Target, a putative amidase domain-containing protein from Eubacteriales: MKNSGFYIMEYNREKAVEYAAKWAFSRNPQYYNFDKLGGDCTNFVSQVIFAGGGVMNYTPVYGWYYLSAQKRTASWTGVNYLYNFLTSNKGSGPFAEQVDAKDIKPGDIIQLSFGGAPNYNHSLVVVKVGLKSSAENIYIAAHTEDRFDYPLTNYSWSDIRYLHICGIRKNL

Starting binder, a nanobody (VHH): QLQLVESGGGLVQAGGSMRLSCAASGSVIFRYSGWHRQAPGKQRELVAAIYSGLTVYDDSVKGRFTISRDNTKNTVYLQMNSLKVEDTAVYYCARQSNSRDGYAYWGQGTQVTVSS

Here is the predicted structure of the unmutated complex.
């Protein structure tokens, strides 16, 4: 089942959620703080995914990596760029599929559009899912408005998409 | 409107114990309560948090610090045992209400100084 040269690892959802809990109300000094430069939401979500996965994709331009504020891909900090990377990634690093709310698990990603698709504006990480499979039972963490264990339904949105992280590809 | 009042800080010898308290005015229900600390010249970092029946601790305090909550007094506590000089910092309480905006509320901070 192989893409030539890759092994699929499990995404560690516990580590992802623990990272989110640790940094939801602060900023990890290993990363630049984008609060004043358009928002930190996708930077935070990328950090959470990396905490759970441990593997970046170093493809120039279209990969997903952070080395410094000046040496990072657009997908690390941009809402739509992260979506495009996760849903199209056939190389190293995390990959995801768009799903319904019922299939979301802790550590997965949600993106909101306030003005309507295809312009998504906010990236959220799921930290808890209740027993019923609906948006009403999903709780999230986020930056630039610092949130942890925050009900998804406290947001108002025009459109929403749910990204289930399927796994992490690592070079053999 | 909502105020968080921290208390319990001060000077303590290394190896000693101290309990911090963070009381909220009013009857707001909180989903997340946590303690952060900031040492001179460093960024503020999480020490411990309690949310949805779960707790999280920074690795440097595991086994020595315990976060707990008394909902009848709307207060969150940080019990600090086996204190070390490197625990010296200003400790801040942060709590997130279940109000519409869901903002974390921050206290003014309380100084903890651990002397050798």
């Amino acid at each position: 089942m192989k893409n030539s040269g890759f092994y699929i690892m499990e995404y560690n959802r516990e580590k992802a959620v623990e990272y989110a809990a640790k940094w939801a109300f602060s900023r990890n000094p290993q990363y630049y703080n984008f609060d004043k430069l358009g928002g930190d939401c996708t930077n935070f979500v990328s950090q959470v995914i990396f905490a759970g996965g441990g593997v970046m994709n170093y493809t120039p331009v279209y990969g997903w990596y952070y080395l410094s504020a000046q040496k990072r891909t657009a997908s690390w900090t941009g809402v739509n760029y992260l979506y495009n990377f996760l849903t199209s990634n056939k190389g190293s690093g995390p990959f995801a599929e768009q799903v319904d709310a019922k299939d979301i698990k802790p550590g997965d990603i949600i993106q909101l559009s306030f003005g309507g698709a295809p312009n998504y504006n906010h990236s959220l990480v799921v930290v808890k899912v209740g027993l019923k499979s609906s948006a009403e039972n999903i709780y999230i963490a986020a930056h630039t408005e610092d949130r942890f264990d925050y009900p998804l339904t406290n947001y108002s949105w025009s459109d929403i998409r749910y990204l289930h992280i399927c796994g992490i590809r690592k070079n053999l | 409107q909502l105020q968080l009042v921290e208390s319990g800080g001060g000077l303590v010898q290394a190896g000693g114990s101290m309990r911090l308290s963070c009381a909220a005015s009013g009857s707001v229900i909180f989903r997340y309560s946590g303690w952060h600390r900031q040492a001179p010249g460093k960024q503020r970092e999480l020490v411990a948090a309690i949310y949805s029946g779960l707790t999280v601790y920074d690795d440097s305090v595991k086994g020595r610090f315990t976060i707990s909550r008394d909902n009848t007094k709307n207060t969150v506590y940080l019990q600090m045992n086996s204190l070390k000089v490197e625990d010296t910092a200003v400790y801040y309480c942060a709590r997130q209400s279940n109000s519409r905006d869901g903002y974390a509320y921050w206290g003014q901070g309380t100084q903890v100084t651990v002397s050798s």

The site combines a helix and loop carrying target Ala21, Lys22 and Phe25 with strands carrying target Lys128 and Arg147 through Pro151. At the start, binder Tyr32, His36, Gln96, Ala104 and Trp106 surround target Phe25, while binder Asp58 forms a salt bridge with target Lys22. Numbering is sequential along each chain and follows no antibody scheme.

All structures and binding effects here are computed predictions, not laboratory measurements. Each variant is built on and compared with the template, the best design so far.

The first variant combines Tyr51Trp in CDR2 with Arg100Lys, Asp101Gly and Ala104Pro in CDR3, and predicted affinity rises. The larger ring of Trp51 keeps tyrosine's packing against target Ala21 and Phe148 and also reaches Asp149. Pro104 still meets target Phe25 and adds Asp146. The backbone hydrogen bond to target Tyr150 passes from binder position 100 to Gly101, replacing Asp101's bond to target Arg147, while Lys100 rests against target Asn154. Elsewhere, binder Arg31 gains a salt bridge to target Asp149, and binder Asn98 engages target Pro151 and Asn154. No single edit can be credited, and all four enter the template.

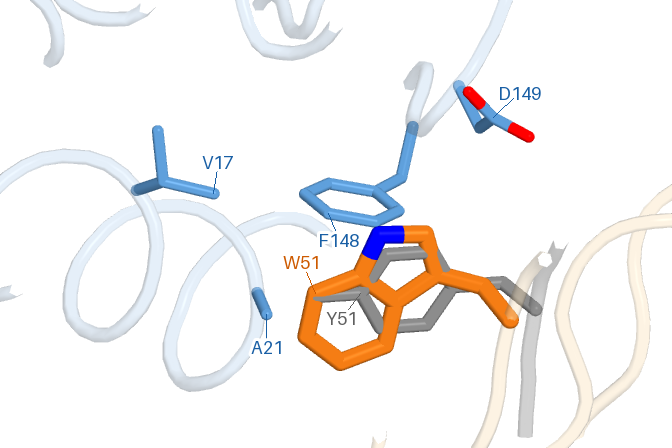
Tyr51Trp, with the old side chain in gray, the new one in orange, and target Val17, Ala21, Phe148 and Asp149 in blue. Dashes in these pictures mark polar contacts in a single prediction; only those that persist from model to model count as bonds in the text.

With Asp58Arg in CDR2 and Ser97Ala in CDR3, computed binding goes down. Arg58 loses the salt bridge to target Lys22 and finds no lasting partner, while position 97 has none before or after. Reversing the charge opposite a lysine is the likelier cause, and both edits are dropped.

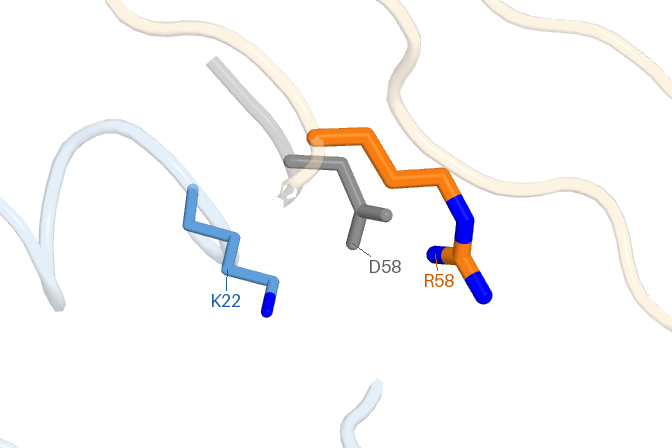
Asp58Arg shown with target Lys22.

Tyr32Arg, alone in CDR1, brings a large predicted loss. Tyrosine lies against target Phe25 and Phe148, and with arginine the binder can no longer be placed reliably. A flexible, charged side chain is probably a poor substitute for a ring beside these nonpolar aromatics. Tyr32 stays.

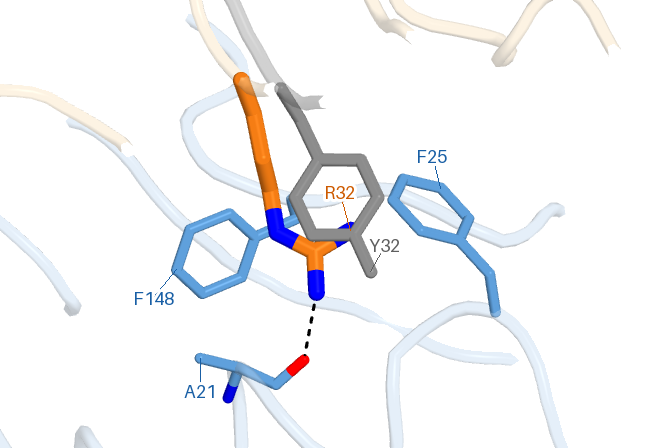
Tyr32Arg with target Ala21, Phe25 and Phe148.

The variant pairing Trp51Leu with Gln96Trp in CDR3 is predicted to bind far worse. In the template, Trp51 covers target Ala21, Phe148 and Asp149, while Gln96 touches target Phe25 and hydrogen-bonds to the backbone of Phe148. The new complex is too uncertain to show contacts. Leucine may cover too little, or tryptophan may crowd a spot suited to a slim amide. Neither edit is kept.

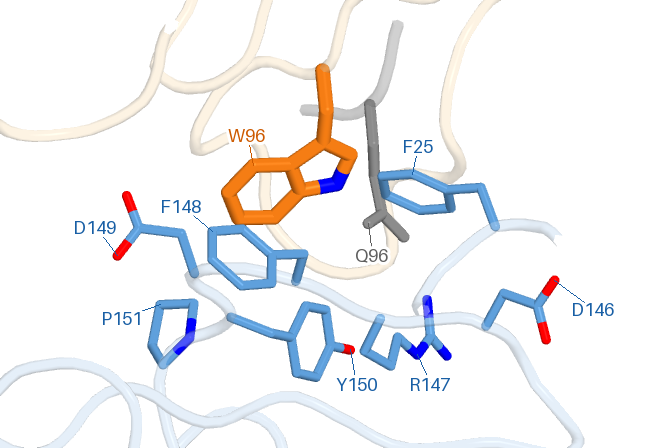
Gln96Trp with target Phe25 and the stretch from Asp146 to Pro151.

Ser52Ile in CDR2 and Lys100Ser leave predicted affinity about the same. Isoleucine trades serine's hydrogen bonds to target Lys128 and Asp149 for packing against Lys128, and Ser100 lets go of target Asn154. The binder shifts, with its Trp51 leaving target Ala21 to touch Val127 and hydrogen-bond to Asp149. Gains and losses may cancel, and the template is unchanged.

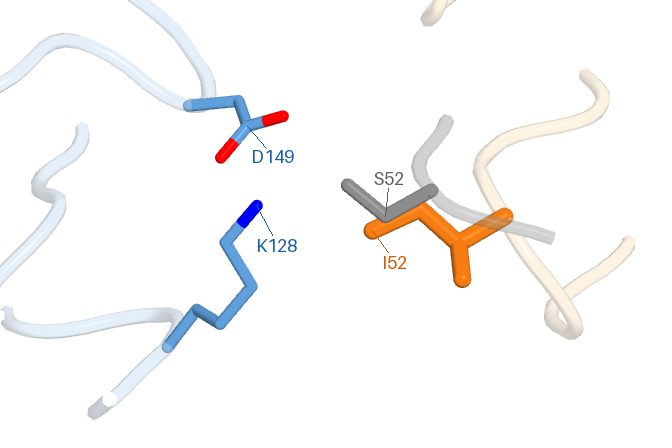
Ser52Ile with target Lys128 and Asp149.

When Trp51Val joins the CDR3 edits Asn98His, Gly101Leu and Tyr103Trp, predicted affinity falls sharply. No dependable binding geometry emerges. Valine removes the broad ring over target Phe148, while the other edits add bulk to a loop running along target Arg147, Tyr150, Pro151 and Asn154. Either change could be responsible, and the set is discarded.

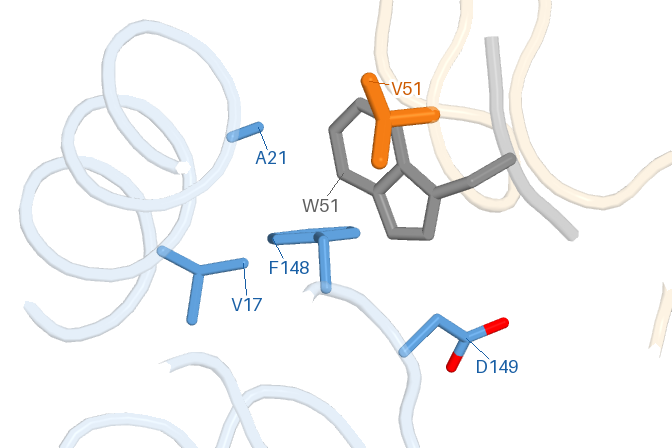
Trp51Val with target Val17, Ala21, Phe148 and Asp149.

Gly102Asp in CDR3 leaves computed binding essentially level. The hydrogen bond to target Arg147 survives, as it comes from the binder's backbone. Binder Asn98 gains a bond to the backbone of target Asp149. Binder Arg31 loses its salt bridge to that residue but also escapes the like charge of target Lys128. The template keeps glycine.

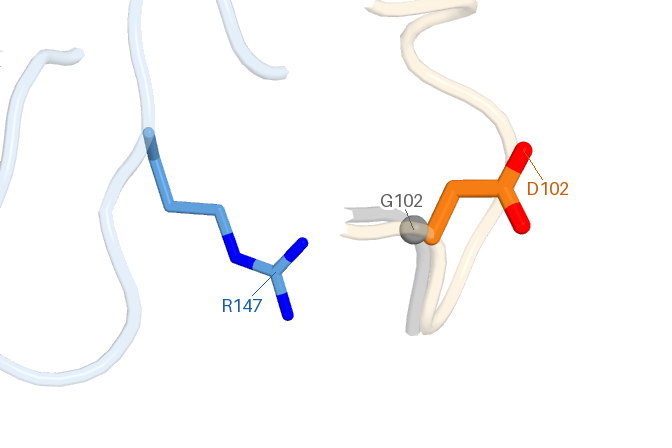
Gly102Asp with target Arg147.

Together, Tyr32Trp and Pro104Ser are expected to reduce affinity. Trp32 retains target Phe25 and Phe148 and adds a hydrogen bond to the backbone of Ala21, while Ser104 keeps target Phe25 but loses Asp146. The bigger ring or the loss of proline's rigidity may cost more than the new bond returns. The pair is not carried forward.

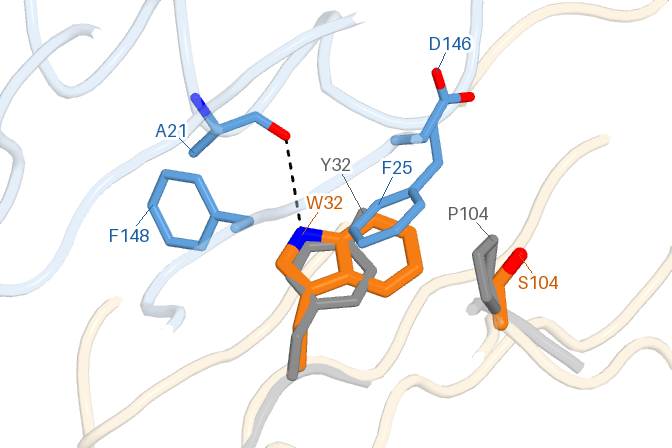
Tyr32Trp and Pro104Ser with target Ala21, Phe25, Asp146 and Phe148.

At the same positions, Tyr32Val and Pro104Arg give a large predicted loss. Both template residues lie against target Phe25, whereas the variant's placement is unresolved. Valine is plausibly too short to replace the ring, and arginine may fit poorly where compact proline sits. The template stands.

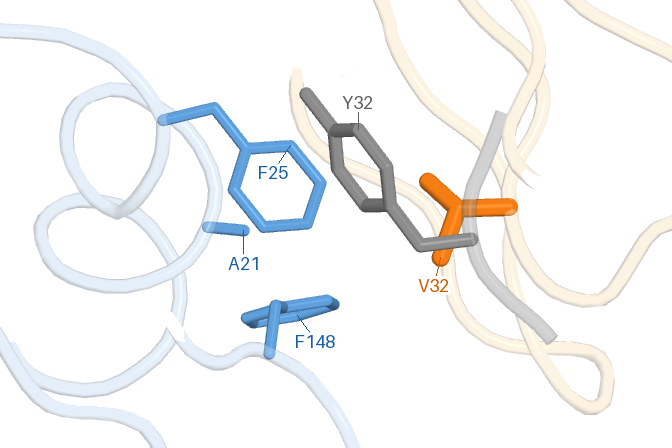
Tyr32Val with target Ala21, Phe25 and Phe148.

With Trp51Tyr and Gln96Glu, computed binding goes down steeply. The variant yields no trustworthy complex and is set aside. Tyr51 is tolerated in the starting design, so suspicion falls mainly on Glu96, although it is not tested alone. Glutamate has glutamine's shape, but its charged side chain cannot donate a hydrogen bond to the backbone of target Phe148.

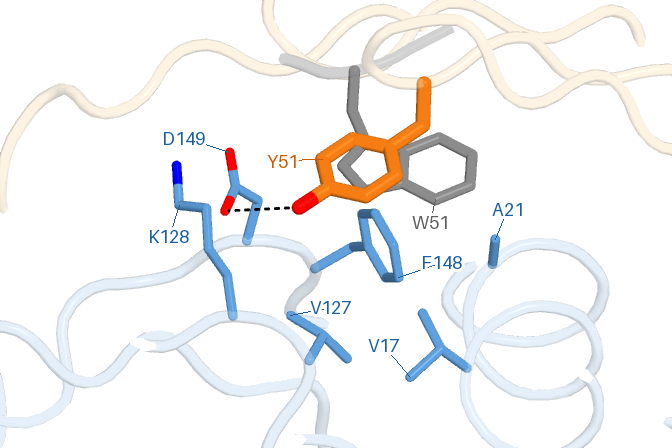
Trp51Tyr with target Val17, Ala21, Val127, Lys128, Phe148 and Asp149.

A variant carrying Arg31Lys and Tyr32Phe in CDR1, plus Lys100Arg and Gly101Ser, is predicted to bind much worse. The edits look conservative, yet the template residues all meet the target: Arg31 at Asp149, Tyr32 at Phe25 and Phe148, Lys100 at Asn154, and Gly101 at Tyr150. Small disturbances may add up, but the modelled complex is too doubtful to say which matters. None is retained.

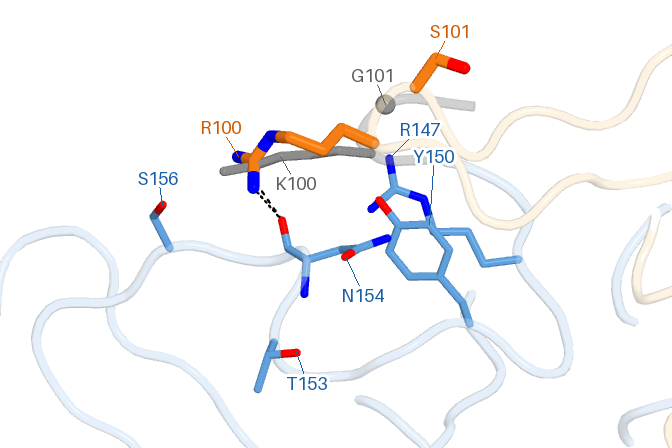
Lys100Arg and Gly101Ser with target Arg147, Tyr150, Thr153, Asn154 and Ser156.

Phe30Asn in CDR1 and Ser99Glu in CDR3 produce a predicted gain. Phe30 has no stable contact, and Asn30 only grazes target Lys128 and Asp149. Glu99 gives up serine's faint contact with target Tyr150 and Asn154. The benefit may instead come from a shift of the binder. Its Tyr32 backbone now bonds to target Asp149, its framework Gln43 bonds to the backbone of target Arg27, and its Trp51 reaches target Val17. In exchange, binder Gln96 leaves target Phe25, and binder Asn98 leaves target Pro151 and Asn154. Both edits join the template, their separate contributions unknown.

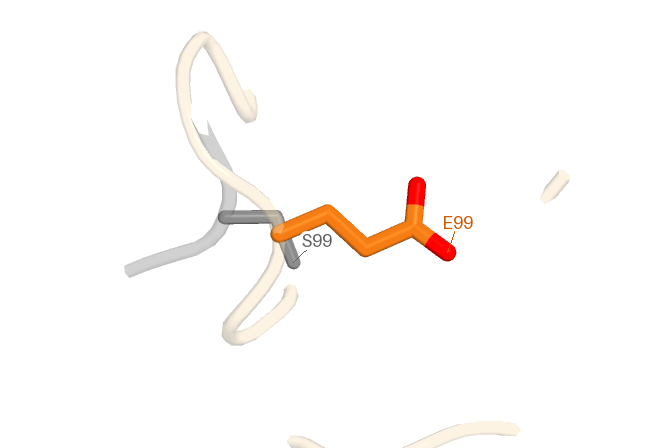
Ser99Glu, with the old binder laid onto the new pose and no target residue close enough to draw.

Asn98Val makes no appreciable difference to predicted affinity. In this template neither asparagine nor valine holds a persistent contact with the target, which probably explains the indifference. Asn98 remains.

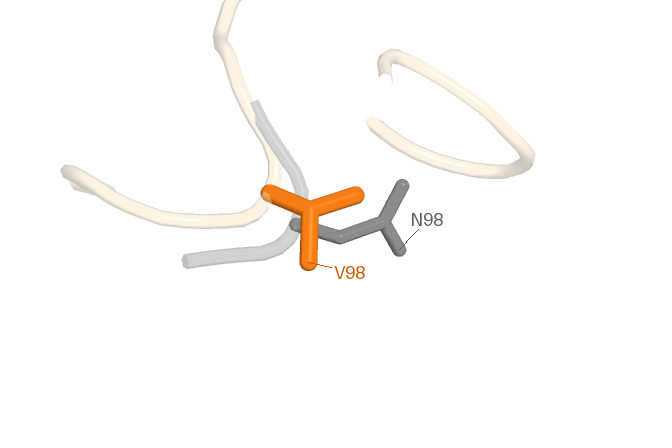
Asn98Val, with no target residue near enough to be shown.

With Tyr103Gly, computed binding goes up. Tyrosine only brushes target Arg147, whereas glycine forms a backbone hydrogen bond to it, and the backbone of binder Gly101 gains a bond to target Asn154. Removing the ring seems to let CDR3 settle against the target, outweighing packing lost by binder Trp51 and Ser52 around target Lys128 and Asp149. The edit enters the template.

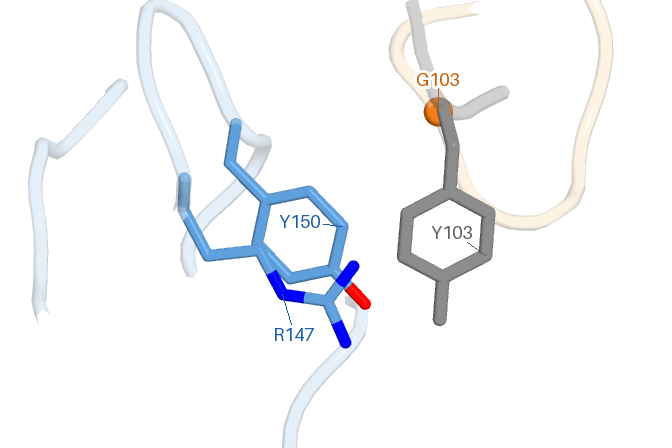
Tyr103Gly with target Arg147 and Tyr150.

Val28Ser in CDR1 and Gly101Lys are expected to reduce affinity. Position 28 has no consistent target contact in either form. Lys101 bonds through its backbone to target Tyr150 instead of Asn154. Despite some added packing elsewhere, binder Tyr32 loses its hold on target Asp149, and binder Gln96 its bond to target Phe148. Replacing glycine probably alters how the loop seats, and neither edit is adopted.

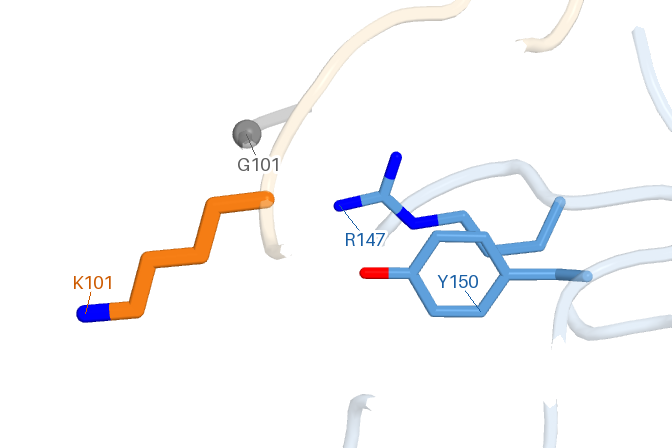
Gly101Lys with target Arg147 and Tyr150, the old binder laid onto the new pose.

The best design carries Phe30Asn, Tyr51Trp, Ser99Glu, Arg100Lys, Asp101Gly, Tyr103Gly and Ala104Pro. Its interface is modelled with confidence, and it is predicted to bind far better than the start.

Final sequence: QLQLVESGGGLVQAGGSMRLSCAASGSVINRYSGWHRQAPGKQRELVAAIWSGLTVYDDSVKGRFTISRDNTKNTVYLQMNSLKVEDTAVYYCARQSNEKGGGPYWGQGTQVTVSS

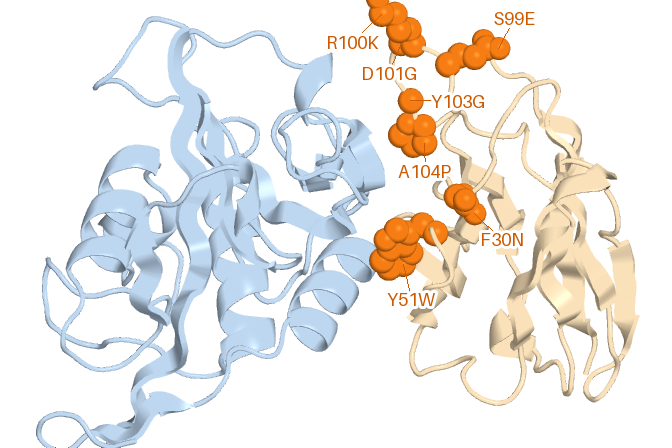
The whole final complex, with the target in pale blue, the binder in pale orange, and side chains that differ from the start as orange spheres.

For this target, the predictions favor rings around its Phe25 and Phe148, supplied by binder Tyr32, Trp51 and Pro104 alongside the unedited His36 and Trp106. They also favor matched polar partners: binder Gln96 for the backbone of target Phe148, Asp58 for target Lys22, and Arg31 for target Asp149. In CDR3 they prefer glycine at 103, and probably at 101, where the backbone bonds to target Arg147 and Asn154. Binder positions 52, 98, 100 and 102 tolerate some change.

The changes to avoid are a charged or small residue at binder position 32, an aliphatic one at 51, bulk or negative charge at 96, and positive charge at 58. Of these preferences, only tyrosine over arginine at 32 and glycine over tyrosine at 103 rest on single edits. The others are inferred from contacts and combined edits.